# Nanobody replacements against an LpdD-like protein

Target, an LpdD-like chaperone-like domain-containing protein from Lactobacillales (possibly one domain of it): MATFEVTEYGYSIQVQVDYIGADLFIQLTGGSHPHIGTVTTYCKENADKQVVRFPSHSGRFHKDDVLADVLLEEIAELLPQNCVITSGVHVDGISKEQIAGAFEMTKELASKIGTWLKIEKSPISHPKYQTIN

Starting nanobody (VHH): QVQLQESGGGLVQAGGSLRLSCTTSGRTSFIELMSWFRQAPGEEREFVGAIRVKSGSTYYADSVKGRFTISRDNAKNTFYLQMNSLKTEDTAVYYCAASNNAYTIDADYIRYWGQGTQVTVSS

A model of the two together, with the target as the first chain:
Amino acid sequence: MATFEVTEYGYSIQVQVDYIGADLFIQLTGGSHPHIGTVTTYCKENADKQVVRFPSHSGRFHKDDVLADVLLEEIAELLPQNCVITSGVHVDGISKEQIAGAFEMTKELASKIGTWLKIEKSPISHPKYQTIN
Amino acid sequence: QVQLQESGGGLVQAGGSLRLSCTTSGRTSFIELMSWFRQAPGEEREFVGAIRVKSGSTYYADSVKGRFTISRDNAKNTFYLQMNSLKTEDTAVYYCAASNNAYTIDADYIRYWGQGTQVTVSS
Repeated sequence: MATFEVTEYGYSIQVQVDYIGADLFIQLTGGSHPHIGTVTTYCKENADKQVVRFPSHSGRFHKDDVLADVLLEEIAELLPQNCVITSGVHVDGISKEQIAGAFEMTKELASKIGTWLKIEKSPISHPKYQTIN
Repeated sequence: QVQLQESGGGLVQAGGSLRLSCTTSGRTSFIELMSWFRQAPGEEREFVGAIRVKSGSTYYADSVKGRFTISRDNAKNTFYLQMNSLKTEDTAVYYCAASNNAYTIDADYIRYWGQGTQVTVSS
């Protein structure tokens, strides 16, 4: 499990990354009201991506999957298997500068995840988990 | 990094036709939606239409539906906007846009933009 955070433009975006076997579970949250607005799934074998969008409080659909797509674009080549990304970033009265900032911060988080994936290799390459030798 | 370049803009009389092209290059494998937007002086960018890369499904703003058609080259590196029955209110700078997300037509949430091409429709 790893957690990374970037703070700029007056708010923070955080990502939590966990292995579930060889698969990756990623939680992307930010702003004043972290939530789950969208769920993105990715199958590395066939490069298939699917998105579920939940309605917002106002009944409009969330656009948080745009940020999940930023993460996926940067890390897809490093993924060992399947990936699930939940995304929920909320900033009250978000400005256009803060929207652009969300992309920049998410790209920085993706770089940190990429570095972590190269160092903390997937358990799938070691089916014998006797790491205490 | 995706690079987009529009071409084909110009001056045309009302009722005429014009075809815009958008050439894509760079890391295009993650592009899921190609869109056209336009911007008249003093106004915000307005959605014109989009095509989903995988399915080829097209979507149009009501103001252009039935007059404009989006298509793509078989090689998948060039997208077109065919504009027919042009009106003076179609005068604008036209922008090609690309998104990693097949569902986002909000300009504020689109990462990749061309430089724009001017279309002027004279009466």

Residues were numbered sequentially along each chain, not by an antibody scheme. Every structure and outcome here was computed, and nothing rests on a binding measurement.

The site centered on the target's helical residues D65, V66, D69, V70, E73, K96, I99 and F103, flanked by strand residues K49 and R53 and loop residue K63. The nanobody engaged it mainly through CDR3, with help from CDR1. Each mutant was made from, and compared with, the best design so far, called the parent sequence.

## F30H+K54I

Predicted affinity fell sharply with F30H+K54I. In CDR1, F30 had rested against target E73 and A76, while K54 in CDR2 only grazed target D48. The mutant could not be placed reliably, so the effect of a more polar ring could not be separated from that of the lost charge.

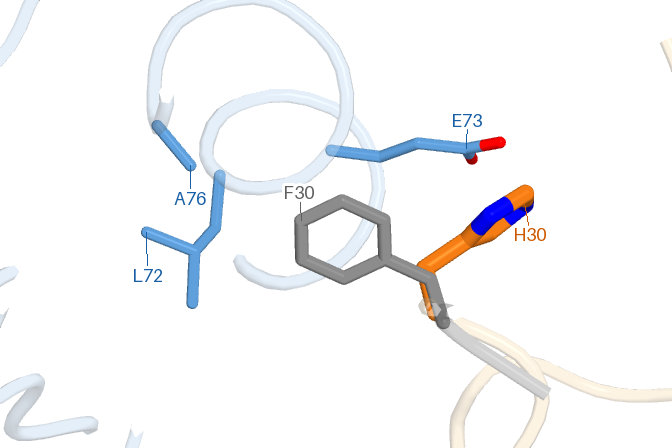
F30H laid onto the earlier pose near target L72, E73 and A76, with the old side chain gray, the new one orange and target residues blue. Here and below, any dashes link polar atoms that lie close in one sampled model; the text follows the consensus of the predictions, so the two can differ.

## Y109W

Y109W was favored by the calculation and entered the parent sequence. The CDR3 tyrosine had touched target K63 and I99. Tryptophan kept both and also reached V66, L67, I94 and F103. Its larger ring system probably filled this mostly hydrophobic patch more completely.

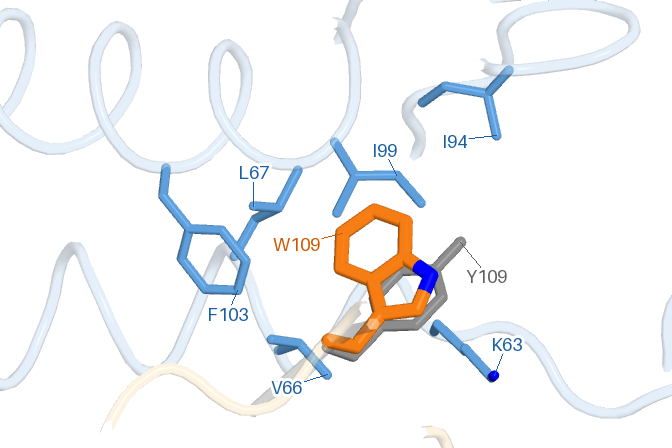
Y109W among target K63, V66, L67, I94, I99 and F103.

## R27K+W109Y

For R27K+W109Y, predicted affinity was much lower. R27 in CDR1 had hydrogen-bonded to the backbone of target E73, and W109 had covered the hydrophobic patch. No dependable pose emerged. Returning to tyrosine presumably gave back the earlier gain, and the shorter lysine may have added to the loss.

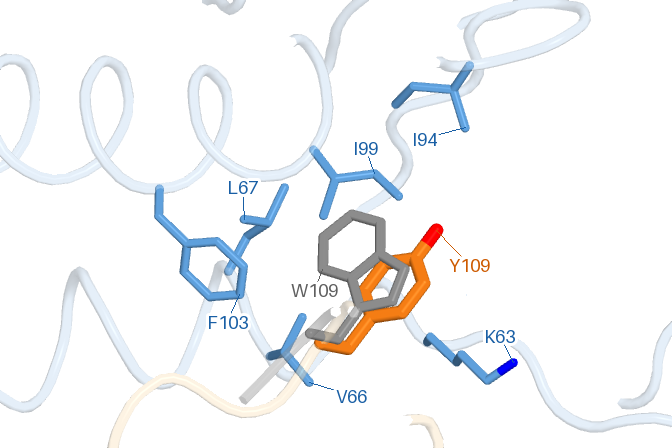
W109Y beside target V66, L67, I94, I99 and F103.

## N101D+D108N

The calculation strongly disfavored N101D+D108N. In CDR3, N101 had hydrogen-bonded to target D65 and D69, and D108 had formed a salt bridge with target K96. The swap put an acid where it would face other acids and neutralized the lysine's partner. Either could have been costly, but there was no trustworthy complex to inspect.

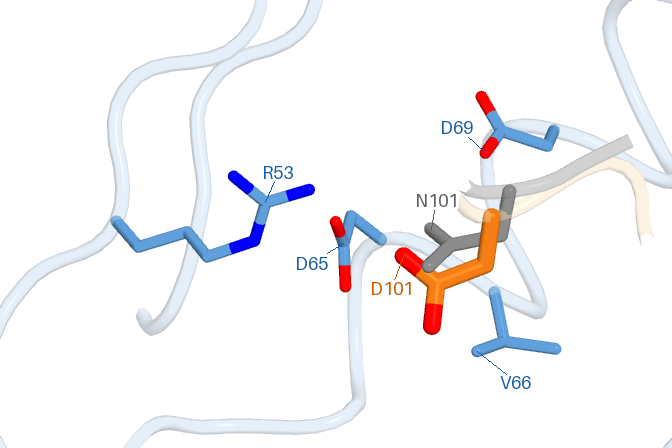
N101D laid onto the earlier pose, with target R53, D65, V66 and D69.

## F30K

F30K lowered predicted affinity. The lysine left target E73 and A76 for a salt bridge with D48 and contact with K49, including a hydrogen bond to its backbone. The pose shifted: binder E32 and N100 traded target K49 for R53, and binder R27 lost its hydrogen bond. The new contacts apparently did not repay those given up.

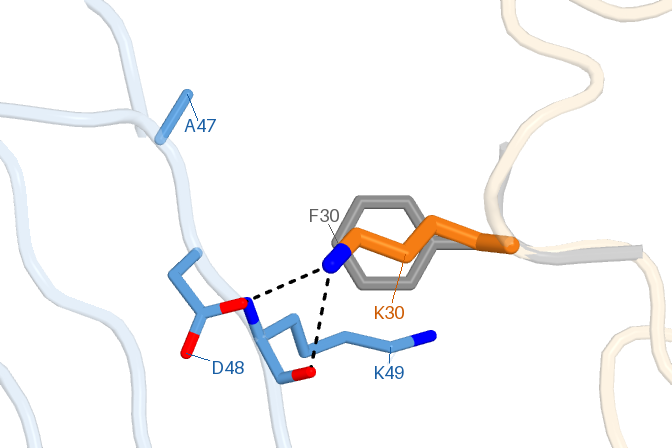
F30K near target A47, D48 and K49, with the old binder laid onto the new pose.

## W109D

With W109D, predicted affinity fell steeply, and the nanobody had no well-defined position on the target. A small, charged aspartate was probably a poor substitute for the indole against target V66, L67, I94, I99 and F103, since burying a carboxylate among nonpolar groups is costly.

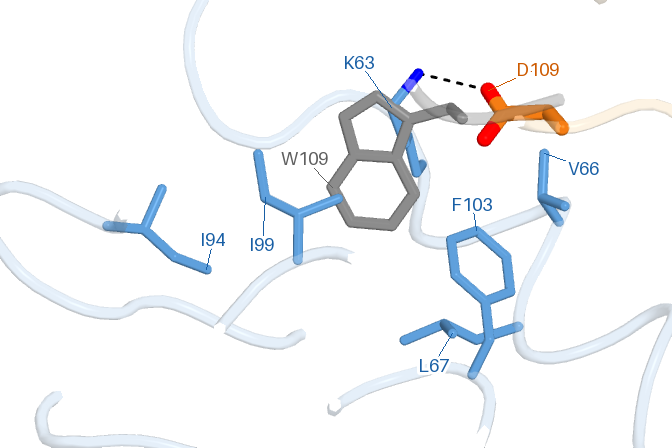
W109D with target K63, V66, L67, I94, I99 and F103.

## F30M+W109Y

F30M+W109Y was heavily disfavored by the calculation. It removed the phenyl ring beside target E73 and A76 and shrank the ring on the hydrophobic patch. No reliable pose resulted. Tyrosine had already ranked below tryptophan at binder position 109, while methionine's share remained unknown.

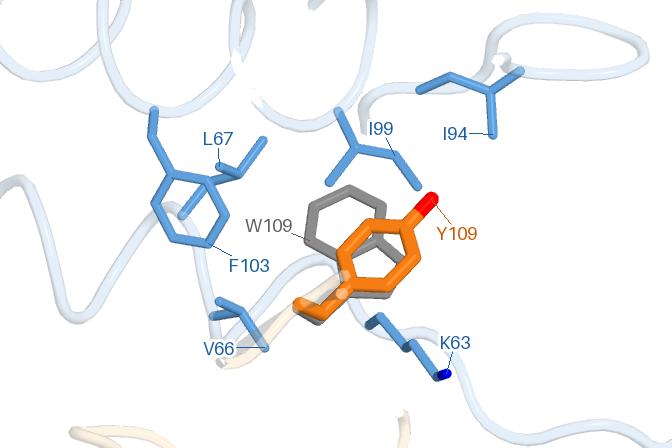
W109Y laid onto the earlier pose, near target L67, I94, I99 and F103.

## D108Y

Predicted affinity was about the same with D108Y, and the parent sequence was kept. The aspartate had lain against target K96 and I99, pairing its charge with K96. Tyrosine leaned on K96 and hydrogen-bonded to it, which may have offset the missing salt bridge. Binder N101 also lost its hydrogen bond to target D69.

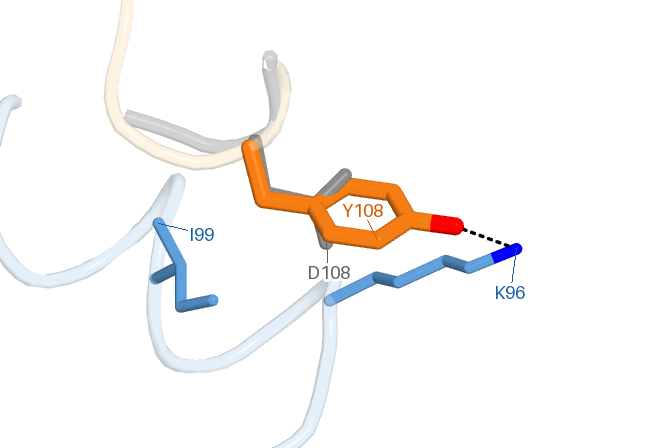
D108Y beside target K96 and I99.

## N101M+Y112N

N101M+Y112N gave far lower predicted affinity. Methionine could not supply the hydrogen bonds that N101 had made to target D65 and D69, whereas Y112 in CDR3 had only brushed target E73 in the parent sequence. That made position 101 the likelier cause, though the replacements were not separated and the pose was uncertain.

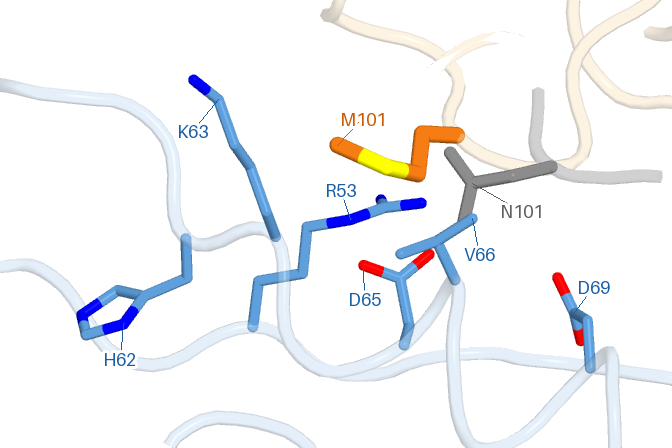
N101M among target R53, D65, V66 and D69.

## D106Y

A large fall in predicted affinity followed D106Y. This CDR3 aspartate had made only marginal contact with target K63 in the parent sequence. Tyrosine settled against K63, and binder E32 gained a salt bridge to target R53, but binder F30, N101 and T104 lost contacts with target A76, D69 and V66, respectively. Removing a negative charge near K63 may have mattered, although the contacts did not explain so large a drop.

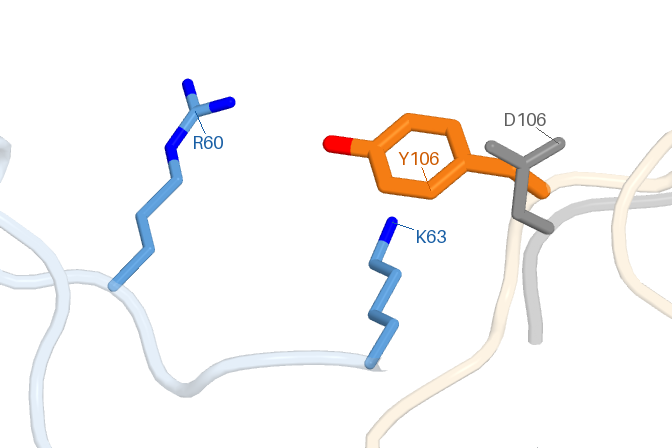
D106Y beside target R60 and K63.

## N101T+Y103T

Predicted affinity was lower for N101T+Y103T. T101 still touched target D65 and V66 but lacked the hydrogen bonds to D65 and D69. Nearby in CDR3, T103 scarcely reached target R53, against which the tyrosine had lain, and binder W109 lost contact with target V66. Both threonines may have been too short, and neither was tested alone.

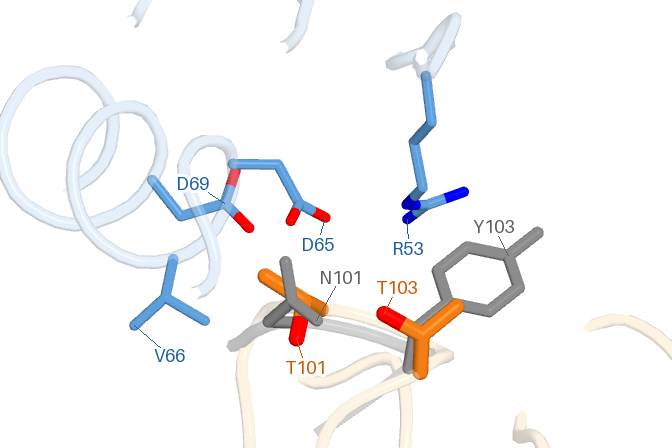
N101T+Y103T with target R53, D65, V66 and D69.

## F30M+D106Y

F30M+D106Y lowered predicted affinity greatly. F30 had sat on target E73 and A76, and D106 at the edge of target K63, but the mutant gave no credible arrangement for comparison. D106Y alone had caused a large fall, so this pair said little about methionine.

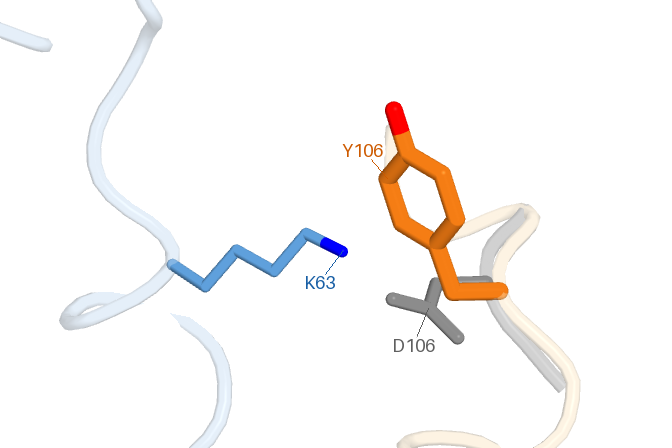
D106Y laid onto the earlier pose, next to target K63.

## R111M

R111M left predicted affinity essentially unchanged and was not carried forward. In the parent sequence, this CDR3 arginine had rested on target F103, and methionine added V66 and V70. Meanwhile binder R27 and F30 let go of target E73, and binder E32 paired with target R53. Nonpolar contact seemed to matter more than charge at position 111.

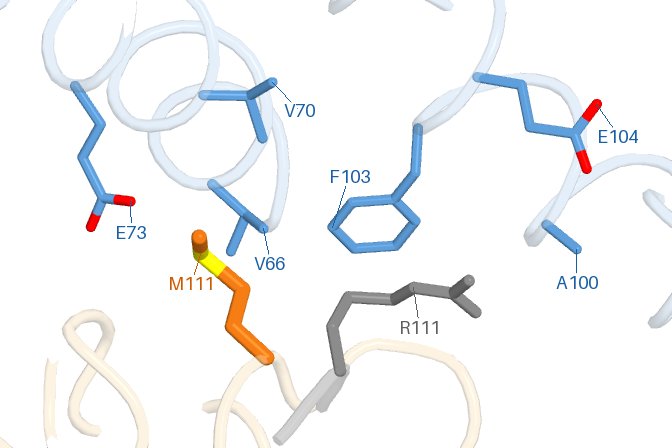
R111M among target V66, V70, E73 and F103.

## S55D+D106E

Predicted affinity rose with S55D+D106E, and both replacements joined the parent sequence. Position 55 in CDR2 had no stable target contact before or after. Position 106 went from grazing target K63 to grazing H62, and binder W109 lost contact with target L67. These contacts did not account for the gain. Longer-range attraction to basic target residues was possible, but neither replacement could be credited alone.

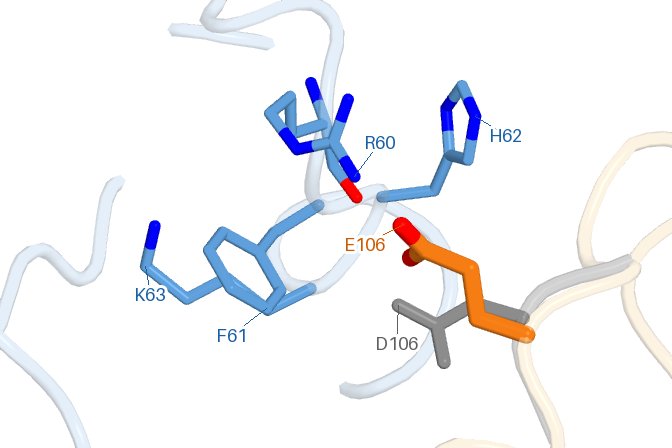
D106E near target R60, F61, H62 and K63.

## N100K+D108Y

The calculation disfavored N100K+D108Y by a wide margin and found no convincing pose. N100 in CDR3 had touched target D69 and hydrogen-bonded to E73, with a backbone hydrogen bond to K49, while binder D108 had paired with target K96. Since D108Y had been neutral in an earlier parent sequence, suspicion fell on lysine, perhaps too long for this spot despite the nearby acids.

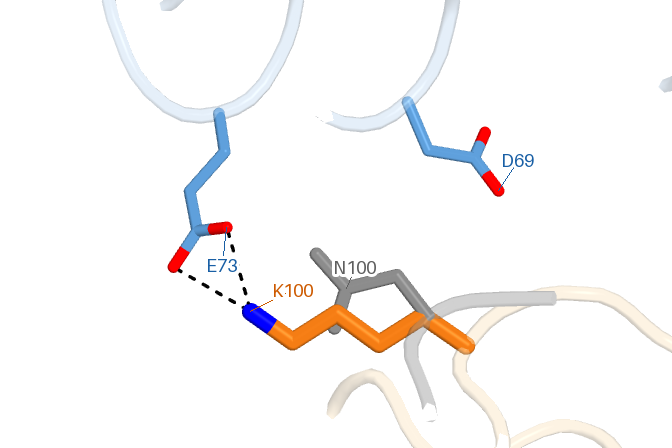
N100K beside target D69 and E73.

## T104V

Little changed in predicted affinity with T104V, so the parent sequence stood. Threonine and valine both lay against target V66 from this CDR3 position, and binder R111 gained contact with target V70. The two side chains have nearly the same shape, and the hydroxyl appeared dispensable.

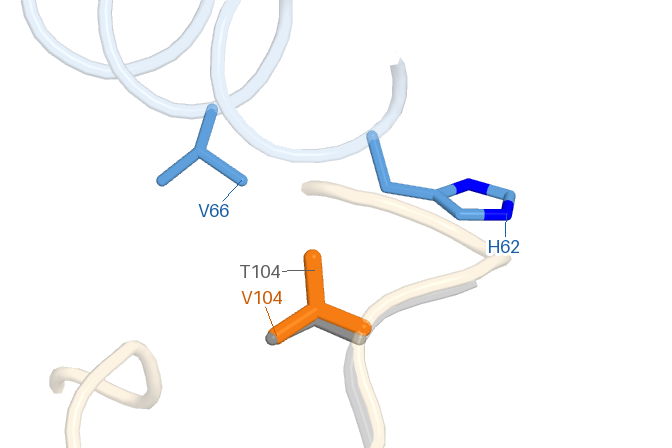
T104V with target H62 and V66.

## N101F

Predicted affinity was far lower with N101F, and the complex could not be modelled with confidence. Asparagine had fitted against target V66 while hydrogen-bonding to D65 and D69. A bulky ring with no hydrogen-bond donor probably suited neither the space nor its acidic lining.

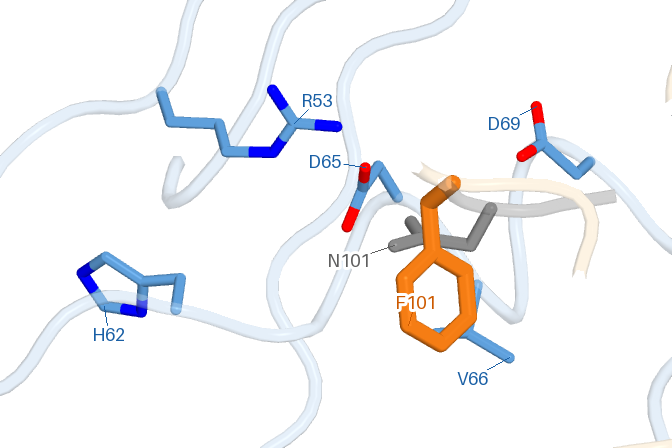
N101F among target R53, H62, D65, V66 and D69.

## F30N+T104V

F30N+T104V raised predicted affinity and became the parent sequence. F30 had contacted target Y42, L72, E73 and A76, whereas N30 lay against K49, and binder position 104 moved from target V66 to K63. In the shifted pose, binder E32 and N100 exchanged target K49 for R53, and N100 gained a hydrogen bond to target D69.

T104V alone had been neutral, which pointed to F30N or to the combination. F30K had produced a similar exchange with lower predicted affinity, so the shift alone was not a sufficient explanation.

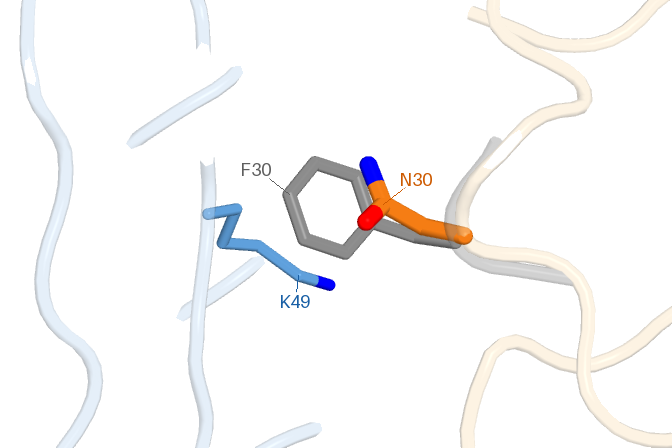
F30N beside target K49, with the old binder laid onto the new pose.

## F30N+S55D+T104V+D106E+Y109W

The best design overall, with predicted affinity far higher than the start and a confidently modelled interface: QVQLQESGGGLVQAGGSLRLSCTTSGRTSNIELMSWFRQAPGEEREFVGAIRVKDGSTYYADSVKGRFTISRDNAKNTFYLQMNSLKTEDTAVYYCAASNNAYVIEADWIRYWGQGTQVTVSS

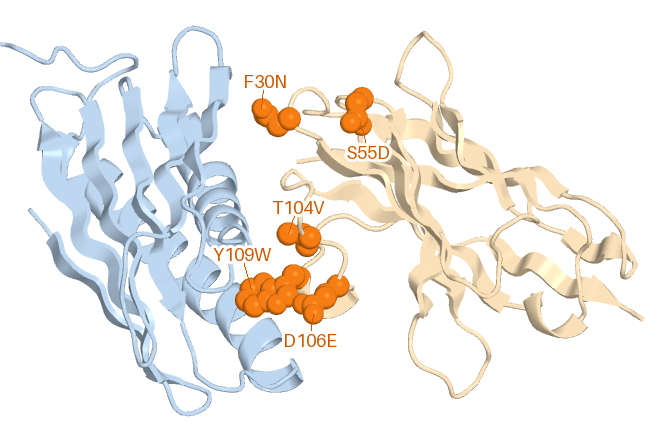
The whole final complex, with the target pale blue, the binder pale orange and side chains that differ from the start as orange spheres.

## What the predictions favored

CDR3 carried the modelled interface. The clearest preferences were tryptophan at binder position 109, over target L67, I94, I99 and F103, and a compact hydrogen-bonding asparagine at 101, facing target D65. Asparagine also appeared to suit binder position 100, near target R53 and D69.

An acid was favored at binder position 106, where glutamate finally paired with target K63. Binder E32 and D108 formed salt bridges with target R53 and K96, although position 108 also accepted tyrosine. Position 111 took arginine or methionine against target F103, and 104 took threonine or valine. Binder Y103 and Y112 met target F61 and E73 but were never varied alone. At position 30, asparagine was favored in the company of V104.

The predictions argued against a smaller or charged residue at 109, a bulky aromatic at 101 or 106, and lysine at 30. Less certainly, because they were tested only in pairs, they also disfavored aspartate, methionine or threonine at 101 and lysine at 100.